The target is a DUF930 domain-containing protein from Hyphomicrobiales, possibly just one domain of it, and the binder is a nanobody.

Target sequence: MKYASCPFAAGFIYIIATTNVFAINALETQQLEQLDTQTRLEQRCDIEAMERLHKDTKWSPDKVLAYAYSDPKTGHHSIKAEGAAFRAKGKWYHLSYNCIAEDNHITIKSFDYKIGKLIPRKNWEKHYLVP

Starting nanobody: EVQLVESGGGLVQPGGSLRLSCAASGVDDGNYLMGWFRQAPGKGREFVATHINGPHIQRTNYADSVKGRFTISRDNAGNSVYLQMNSLRAEDTAVYYCLFLDLGFTSRPDEFLYWGQGTQVTVSS

Structure prediction before any mutation:
């Protein structure tokens, strides 16, 4: 006679996927709310990029630019920035991201990104990348 | 410390023109937005115009109420922004504030939005 092995579903912690987005604090919100709707979206998405890079990696970025290499494609509540860049520890790196916000341009619905290669220093000046 | 100094406000008759200037100091970054907001008495601050200048983008945005009458321009070498205001109307009467926004801001800035002290524009006969 065979007894079925004990199911081990109880040993697997149900990982609730953390949202890939961050709530911003009241001071950040107050400043963003002073901006026109398009500028608010752009700044909010760059904040999200910076927070995600900080959380998901060992990098400590201190600047993100959506349009270093190309003009982002924008919708009413979205930005696709294929030519972005970020600065970390005095060096610049290629970045692409997709950002979708709610109508208030404060709450982020979704955010995805890809980190690219180091940008050679000889290319910084023409792309407005400061050390 | 970022500091903004506006100038060029004044009293003007309807249909007249003024040119506002704003000079930014304490900035080293070439990637920033500058612009103008205004506040009439008893009202909140209202968007007027913004300008971004970058290697692949040079973008201006205007409030609908000023399109065709106001022109924003920028001197990238001097970190100054200008607002040419033509065909002025009584409803343009306000304190005009220069805005500086550090695009892409630092890793944990509590402040990324800076305002000037304001310059009064009065349109009256």
């Amino acid at each position: 006679m065979k007894y079925a092995s004990c199911p081990f579903a109880a040993g697997f912690i149900y990982i609730i996927a953390t949202t890939n987005v961050f709530a911003i604090n009241a001071l950040e919100t107050q400043q963003l709310e002073q901006l026109d709707t398009q500028t608010r979206l752009e700044q909010r998405c760059d904040i999200e990029a910076m927070e995600r890079l900080h959380k998901d990696t060992k990098w400590s970025p201190d600047k993100v630019l959506a349009y270093a290499y190309s003009d982002p494609k924008t919708g009413h509540h979205s930005i696709k920035a294929e030519g972005a860049a970020f600065r970390a520890k005095g060096k610049w790196y290629h970045l692409s991201y997709n950002c979708i916000a709610e109508d208030n341009h404060i709450t982020i619905k979704s955010f995805d990104y890809k980190i690219g290669k180091l940008i050679p220093r000889k290319n910084w000046e023409k792309h407005y990348l400061v050390p | 410390e970022v500091q903004l100094v506006e100038s060029g406000g004044g009293l003007v008759q309807p249909g007249g023109s003024l040119r506002l200037s704003c000079a930014a100091s304490g900035v080293d970054d070439g990637n920033y937005l500058m612009g103008w907001f205004r506040q009439a008495p008893g009202k909140g601050r209202e968007f007027v115009a913004t300008h971004i200048n970058g290697p692949h983008i040079q973008r201006t945005n205007y409030a609908d109420s000023v399109k065709g009458r106001f022109t924003i321009s920028r001197d990238n070498a001097g970190n100054s922004v200008y607002l040419q205001m033509n065909s002025l109307r009584a409803e343009d009467t306000a304190v005009y504030y220069c805005l500086f926004l550090d695009l892409g801001f630092t890793s944990r800035p509590d402040e990324f939005l800076y305002w000037g002290q304001g310059t009064q524009v009065t349109v009256s006969s």

The site spans a helical face of the target from Leu27 to Met50, a strand from Asp62 to Leu65 with the loop after it, and the C-terminal stretch around Tyr128. Numbering is sequential along each chain, with no antibody scheme. All structures and binding outcomes here are computed, not measured.

## Variant 1: G30Q/L33F/G104P

It seems that G30Q/L33F/G104P binds about as strongly in the model as the starting design, which remains the running best. In CDR1, Gln30 settles against target Tyr128, and Phe33 meets target Thr39 as the leucine did. In CDR3, Gly104 only skimmed the target, and proline makes no lasting contact.

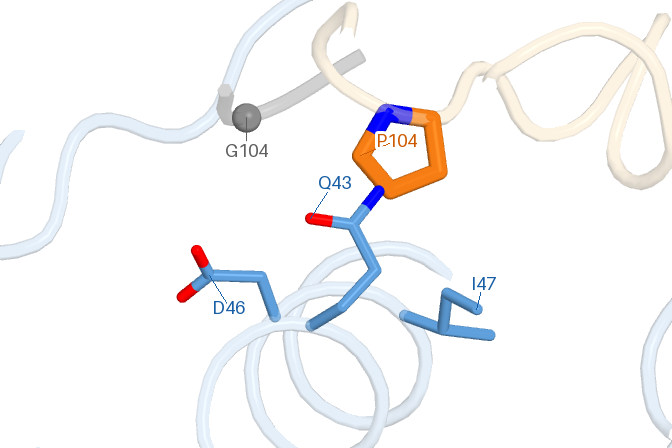
G104P near target Gln43, Asp46 and Ile47, with the old binder overlaid on the new pose: old side chain gray, new orange, target blue. Each close-up shows one of several predicted models, with close polar atoms joined by dashes; some don't hold up in repeat predictions, and the text doesn't count them.

## Variant 2: T50V

Predicted binding under T50V is preserved, and the swap is not kept. This CDR2 position only grazes target Asp36 and Thr39 with either residue, so trading a hydroxyl for a methyl probably matters little.

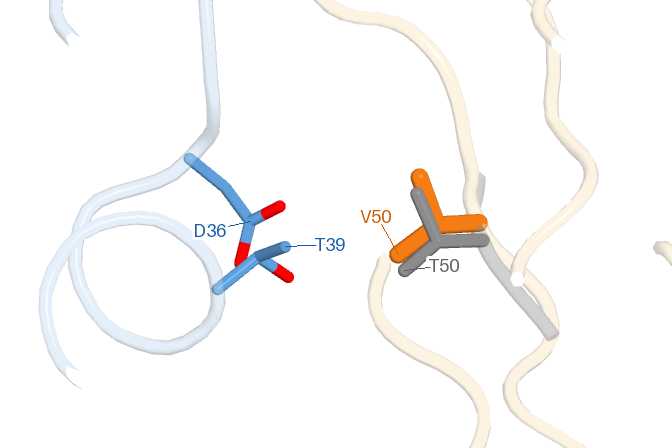
T50V beside target Asp36 and Thr39.

## Variant 3: H56N/I57S/F112Y

The model suggests that H56N/I57S/F112Y leaves affinity where it was, so the running best stands. In CDR2, Asn56 gives up the histidine's hydrogen bonds to target His127 and the Tyr69 backbone, while Ser57 hydrogen-bonds to target Asp71, which the isoleucine lay against. In CDR3, Tyr112 leaves the phenylalanine's seat on target Glu28, Gln31 and Leu32 for Gln43. The contacts do not explain why so much change costs so little.

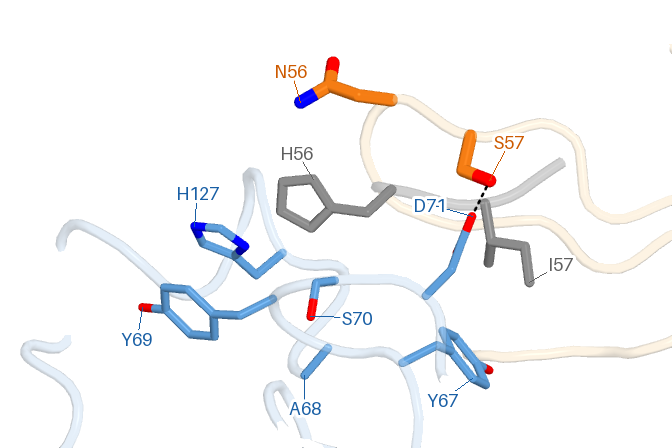
H56N/I57S with target Tyr67 through Asp71 and His127.

## Variant 4: R59D

The R59D swap reduces predicted affinity and is dropped. Arg59 in CDR2 forms a salt bridge with target Glu42, whereas aspartate finds no stable partner. The likely cost is losing that pair and putting a negative charge near an acidic surface.

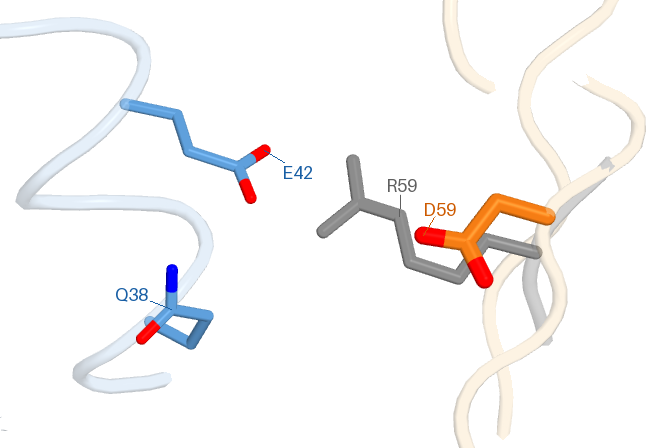
R59D near target Gln38 and Glu42.

## Variant 5: T106S/E111K/F112Y

The T106S/E111K/F112Y variant is predicted to bind about as strongly as the running best and is not adopted. All these swaps are in CDR3. Position 106 stays marginal near target Met50, and Lys111 loses the glutamate's faint touch on target Gln31. Tyr112 again fails to take the phenylalanine's place, so that packing appears dispensable here.

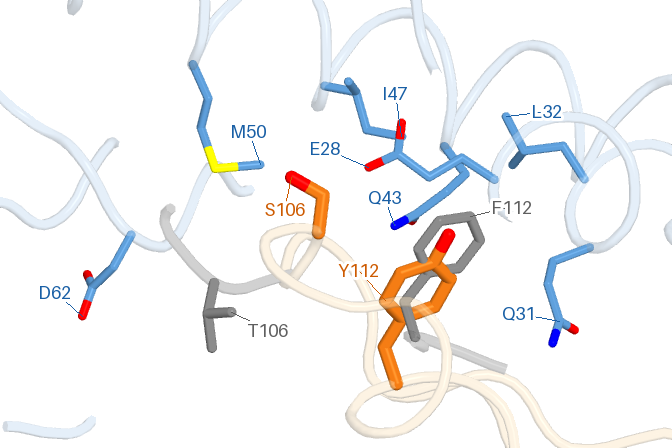
T106S/F112Y with target Glu28, Gln31, Leu32, Gln43, Met50 and Asp62.

## Variant 6: T50V/I52M

Computed binding under T50V/I52M is preserved, and neither swap is kept. Val50 remains peripheral, and Met52 in CDR2 rests on target Tyr67 as the isoleucine did. The ring seems content with either hydrophobic neighbor.

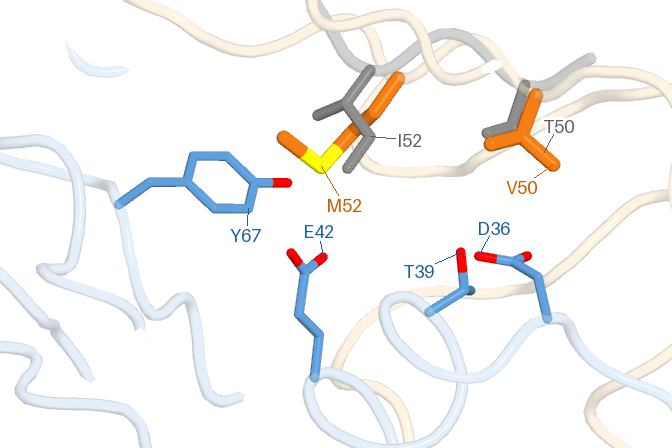
T50V/I52M with target Asp36, Thr39, Glu42 and Tyr67.

## Variant 7: G30R/G54T/D102R

The model suggests that G30R/G54T/D102R raises affinity, making it the running best. Where glycine offered almost nothing, Arg30 lies against target Tyr128 and reaches Glu125 with a salt bridge and a backbone hydrogen bond. Thr54, also replacing a glycine, adds CDR2 packing against target Tyr67. Arg102 in CDR3 keeps the backbone hydrogen bond to target Gln43 but loses the aspartate's salt bridge to Lys63. The new contacts plausibly outweigh that loss, though no single swap can take the credit.

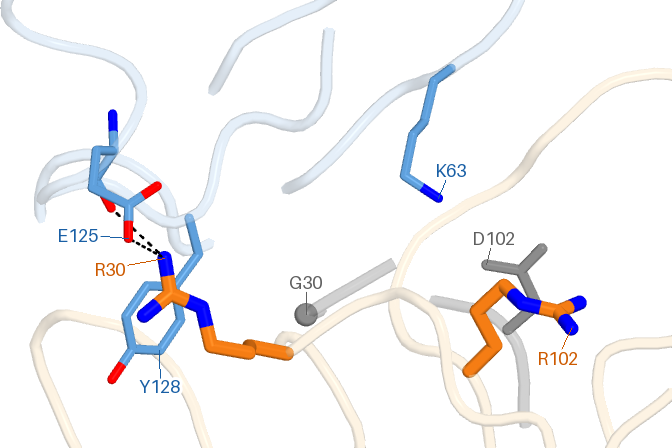
G30R/D102R with target Lys63, Glu125 and Tyr128.

## Variant 8: D29V/G104W/S107Y

The D29V/G104W/S107Y combination sharply reduces predicted affinity and is discarded. Val29 in CDR1 forfeits the aspartate's salt bridge to target Lys63. Trp104 leans on target Lys63, Leu65 and Val130 in place of glycine's backbone bond to Gln43, and Tyr107 in CDR3 reaches target Met50 and Glu51, where serine did little. Binder Arg30 and Asn31 lose their hydrogen bonds to the target's C-terminal backbone, so the added bulk may be crowding CDR1.

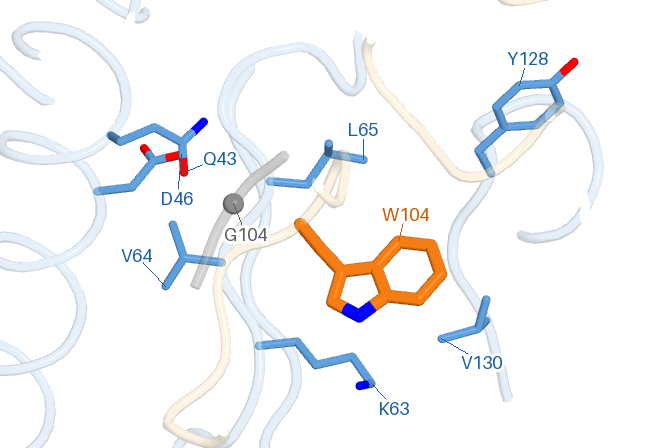
G104W among target Gln43, Lys63, Leu65, Tyr128 and Val130.

## Variant 9: I57T/F105V

It seems that I57T/F105V binds about as strongly in the model as the running best, which stays. Thr57 loses the isoleucine's packing against target Tyr67 and only brushes Asp71. Val105 in CDR3 keeps the phenylalanine's contacts with target Asp46, Ile47, Met50 and the Val64 backbone, missing only Glu28, so the ring looks unnecessary.

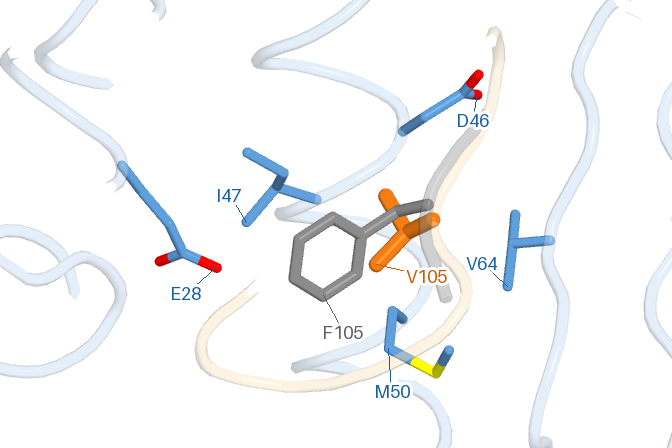
F105V with target Glu28, Asp46, Ile47, Met50 and Val64.

## Variant 10: L101A/L113R

Predicted binding under L101A/L113R is severely impaired, and the variant is dropped. Both CDR3 leucines cover target Leu35, and neither replacement does. Ala101 also loses target Gln43. Arg113 hydrogen-bonds to target Gln34 but gives up the backbone bond to Gln31. Stripping this hydrophobic contact is the likely cause, though the swaps cannot be separated.

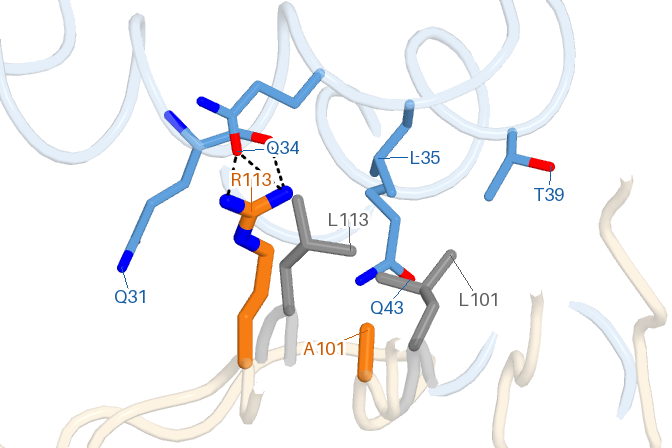
L101A/L113R with target Gln31, Gln34, Leu35, Thr39 and Gln43.

## Variant 11: R30F/L101E

The model suggests that R30F/L101E leaves affinity far lower than before, so it is not kept. Phe30 still meets target Tyr128 but cannot make arginine's polar bonds to Glu125. Glu101 hydrogen-bonds to target Gln43, yet sets a carboxylate against Leu35 where leucine was a natural match. Either change could be costly.

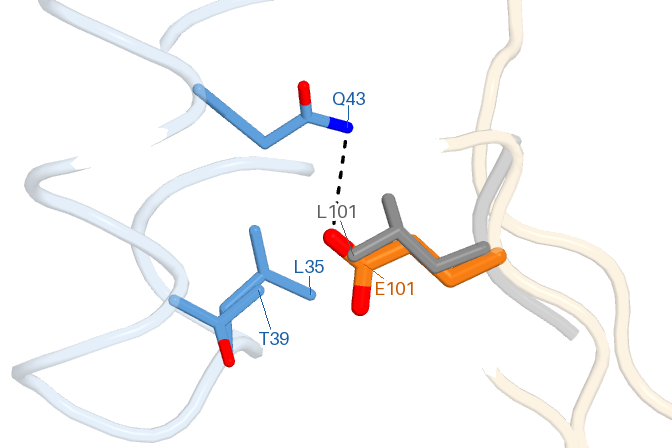
L101E with target Leu35, Thr39 and Gln43.

## Variant 12: G104Q

The G104Q swap reduces predicted affinity and is set aside. Glutamine reaches target Leu65, Trp92 and the Tyr128 backbone, but glycine's backbone bond to Gln43 goes, as does the salt bridge from binder Asp29 to target Lys63. Since compact proline was tolerated earlier and tryptophan featured in a large loss, I read this position as having little room for a long side chain.

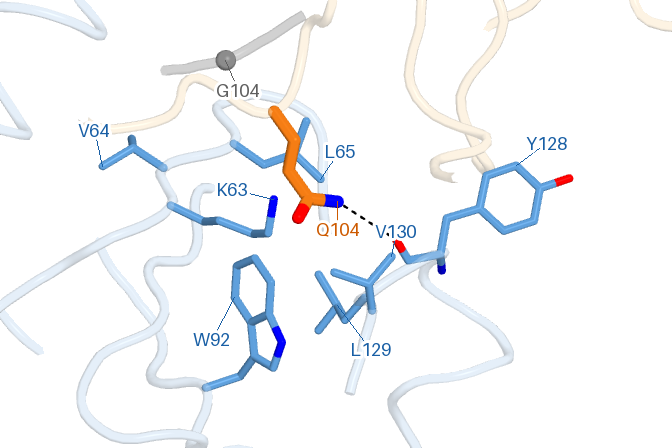
G104Q with target Lys63, Leu65, Trp92, Tyr128 and Val130.

## Variant 13: N53P/R108T

The N53P/R108T variant is predicted to bind more strongly and becomes the running best. Pro53 in CDR2 makes only glancing contact, like the asparagine. Thr108 in CDR3 has no lasting partner and surrenders arginine's salt bridges to target Glu28 and Glu51. Elsewhere, binder Pro55 gains target Tyr67 and Arg30 gains target Val130, while other contacts fade. Proline may stiffen CDR2 helpfully, but the contacts do not account for the gain.

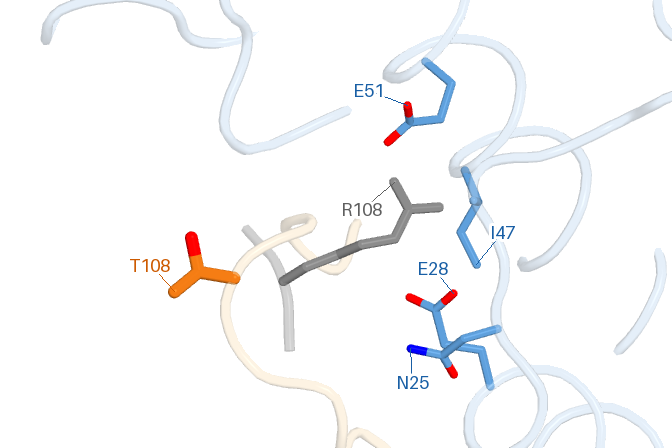
R108T with target Asn25, Glu28, Ile47 and Glu51.

## Variant 14: R30Y/L113E

Computed binding under R30Y/L113E is badly impaired, so the running best holds. Tyr30 keeps the packing against target Tyr128 and Val130 but loses the Glu125 salt bridge. Glu113 hydrogen-bonds to target Gln34 while abandoning Leu35 and the backbone bond to Gln31. As before, an aromatic at 30 and a charge at 113 each accompany a large drop, but neither is tested alone.

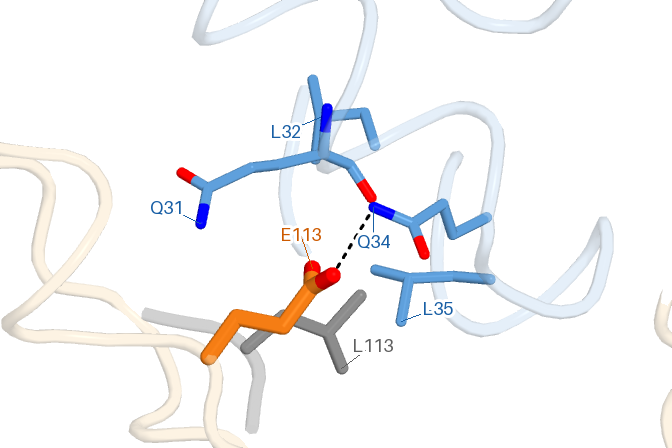
L113E with target Gln31, Leu32, Gln34 and Leu35.

## Variant 15: F105V

The model suggests that F105V leaves affinity higher than before, and it is carried forward. In this background Phe105 hardly reaches target Gln43 and Met50. Valine rests against target Lys63 and hydrogen-bonds to Gln43 through its backbone, while binder Leu103 and Gly104 gain backbone bonds to target Lys63 and Val64. The smaller residue probably lets CDR3 settle against the strand. It brought no gain alongside I57T earlier, so context seems to matter.

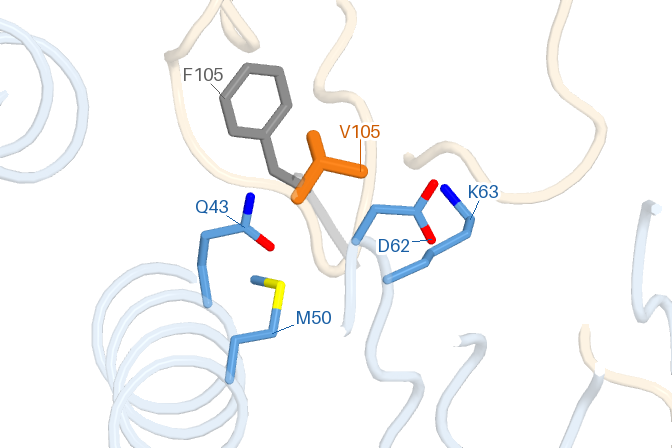
F105V with target Gln43, Met50, Asp62 and Lys63.

## Variant 16: H56R/I57R/V105S

The H56R/I57R/V105S combination is neutral for predicted affinity and is not kept. Both arginines form salt bridges with target Asp71, which Ile57 merely lay against, but Arg56 loses histidine's contact with target Tyr69 and its bond to the Ser70 backbone. Ser105 keeps the backbone bond to target Gln43 and hydrogen-bonds to Lys63 instead of packing there. These look like even trades.

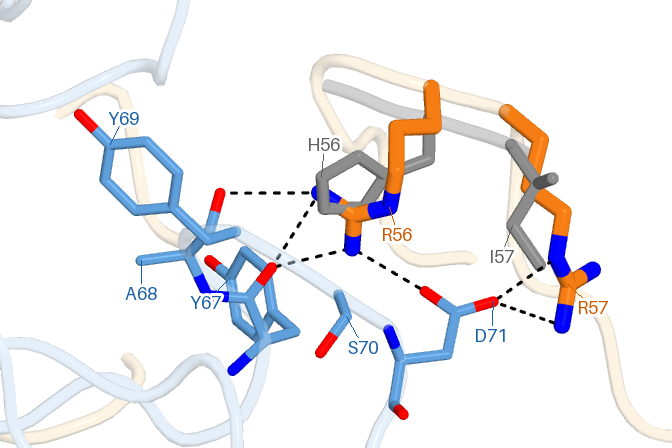
H56R/I57R with target Tyr67 through Asp71.

## What the target wants

The overall best is variant 15, carrying G30R/N53P/G54T/D102R/F105V/R108T. It is predicted to bind far better than the start, with a confidently modelled interface.

Final nanobody: EVQLVESGGGLVQPGGSLRLSCAASGVDDRNYLMGWFRQAPGKGREFVATHIPTPHIQRTNYADSVKGRFTISRDNAGNSVYLQMNSLRAEDTAVYYCLFLRLGVTSTPDEFLYWGQGTQVTVSS

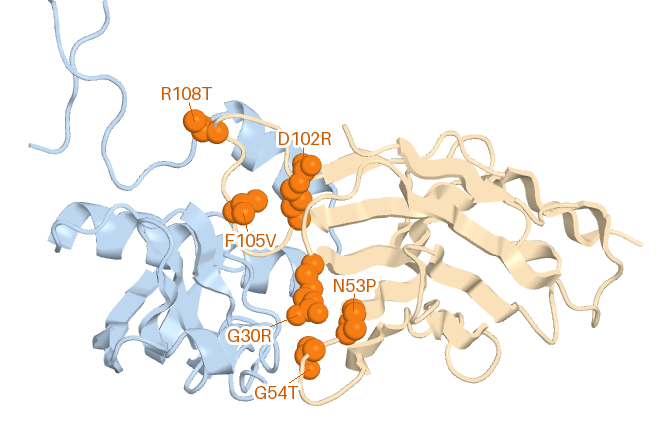
The final complex, target pale blue and binder pale orange, with side chains that differ from the start as orange spheres.

The predictions favor a hydrophobic center, with binder Leu101, Leu113 and framework Phe37 covering target Leu35, and nonpolar CDR2 surface from Ile52, Thr54 and Pro55 against target Tyr67. Around it they favor complementary charges: binder Arg59 for target Glu42 and, on less direct evidence, Arg30 for target Glu125 and Asp29 for target Lys63. In CDR3 they favor glycine at 104 and a small residue at 105, apparently so the backbone can bond to target Gln43 and the strand. Pro53 and Thr108 are favored as a pair, while binder positions 50, 56, 57, 106, 111 and 112 tolerate the swaps tried.

The predictions argue against an acid at binder position 59 and a long or bulky residue at 104. From combined swaps, they also argue against shrinking Leu101, charging either of the leucines at 101 and 113, or replacing Arg30 with an aromatic. Extra salt bridges are no guarantee of better predicted binding, as those to target Asp71 show.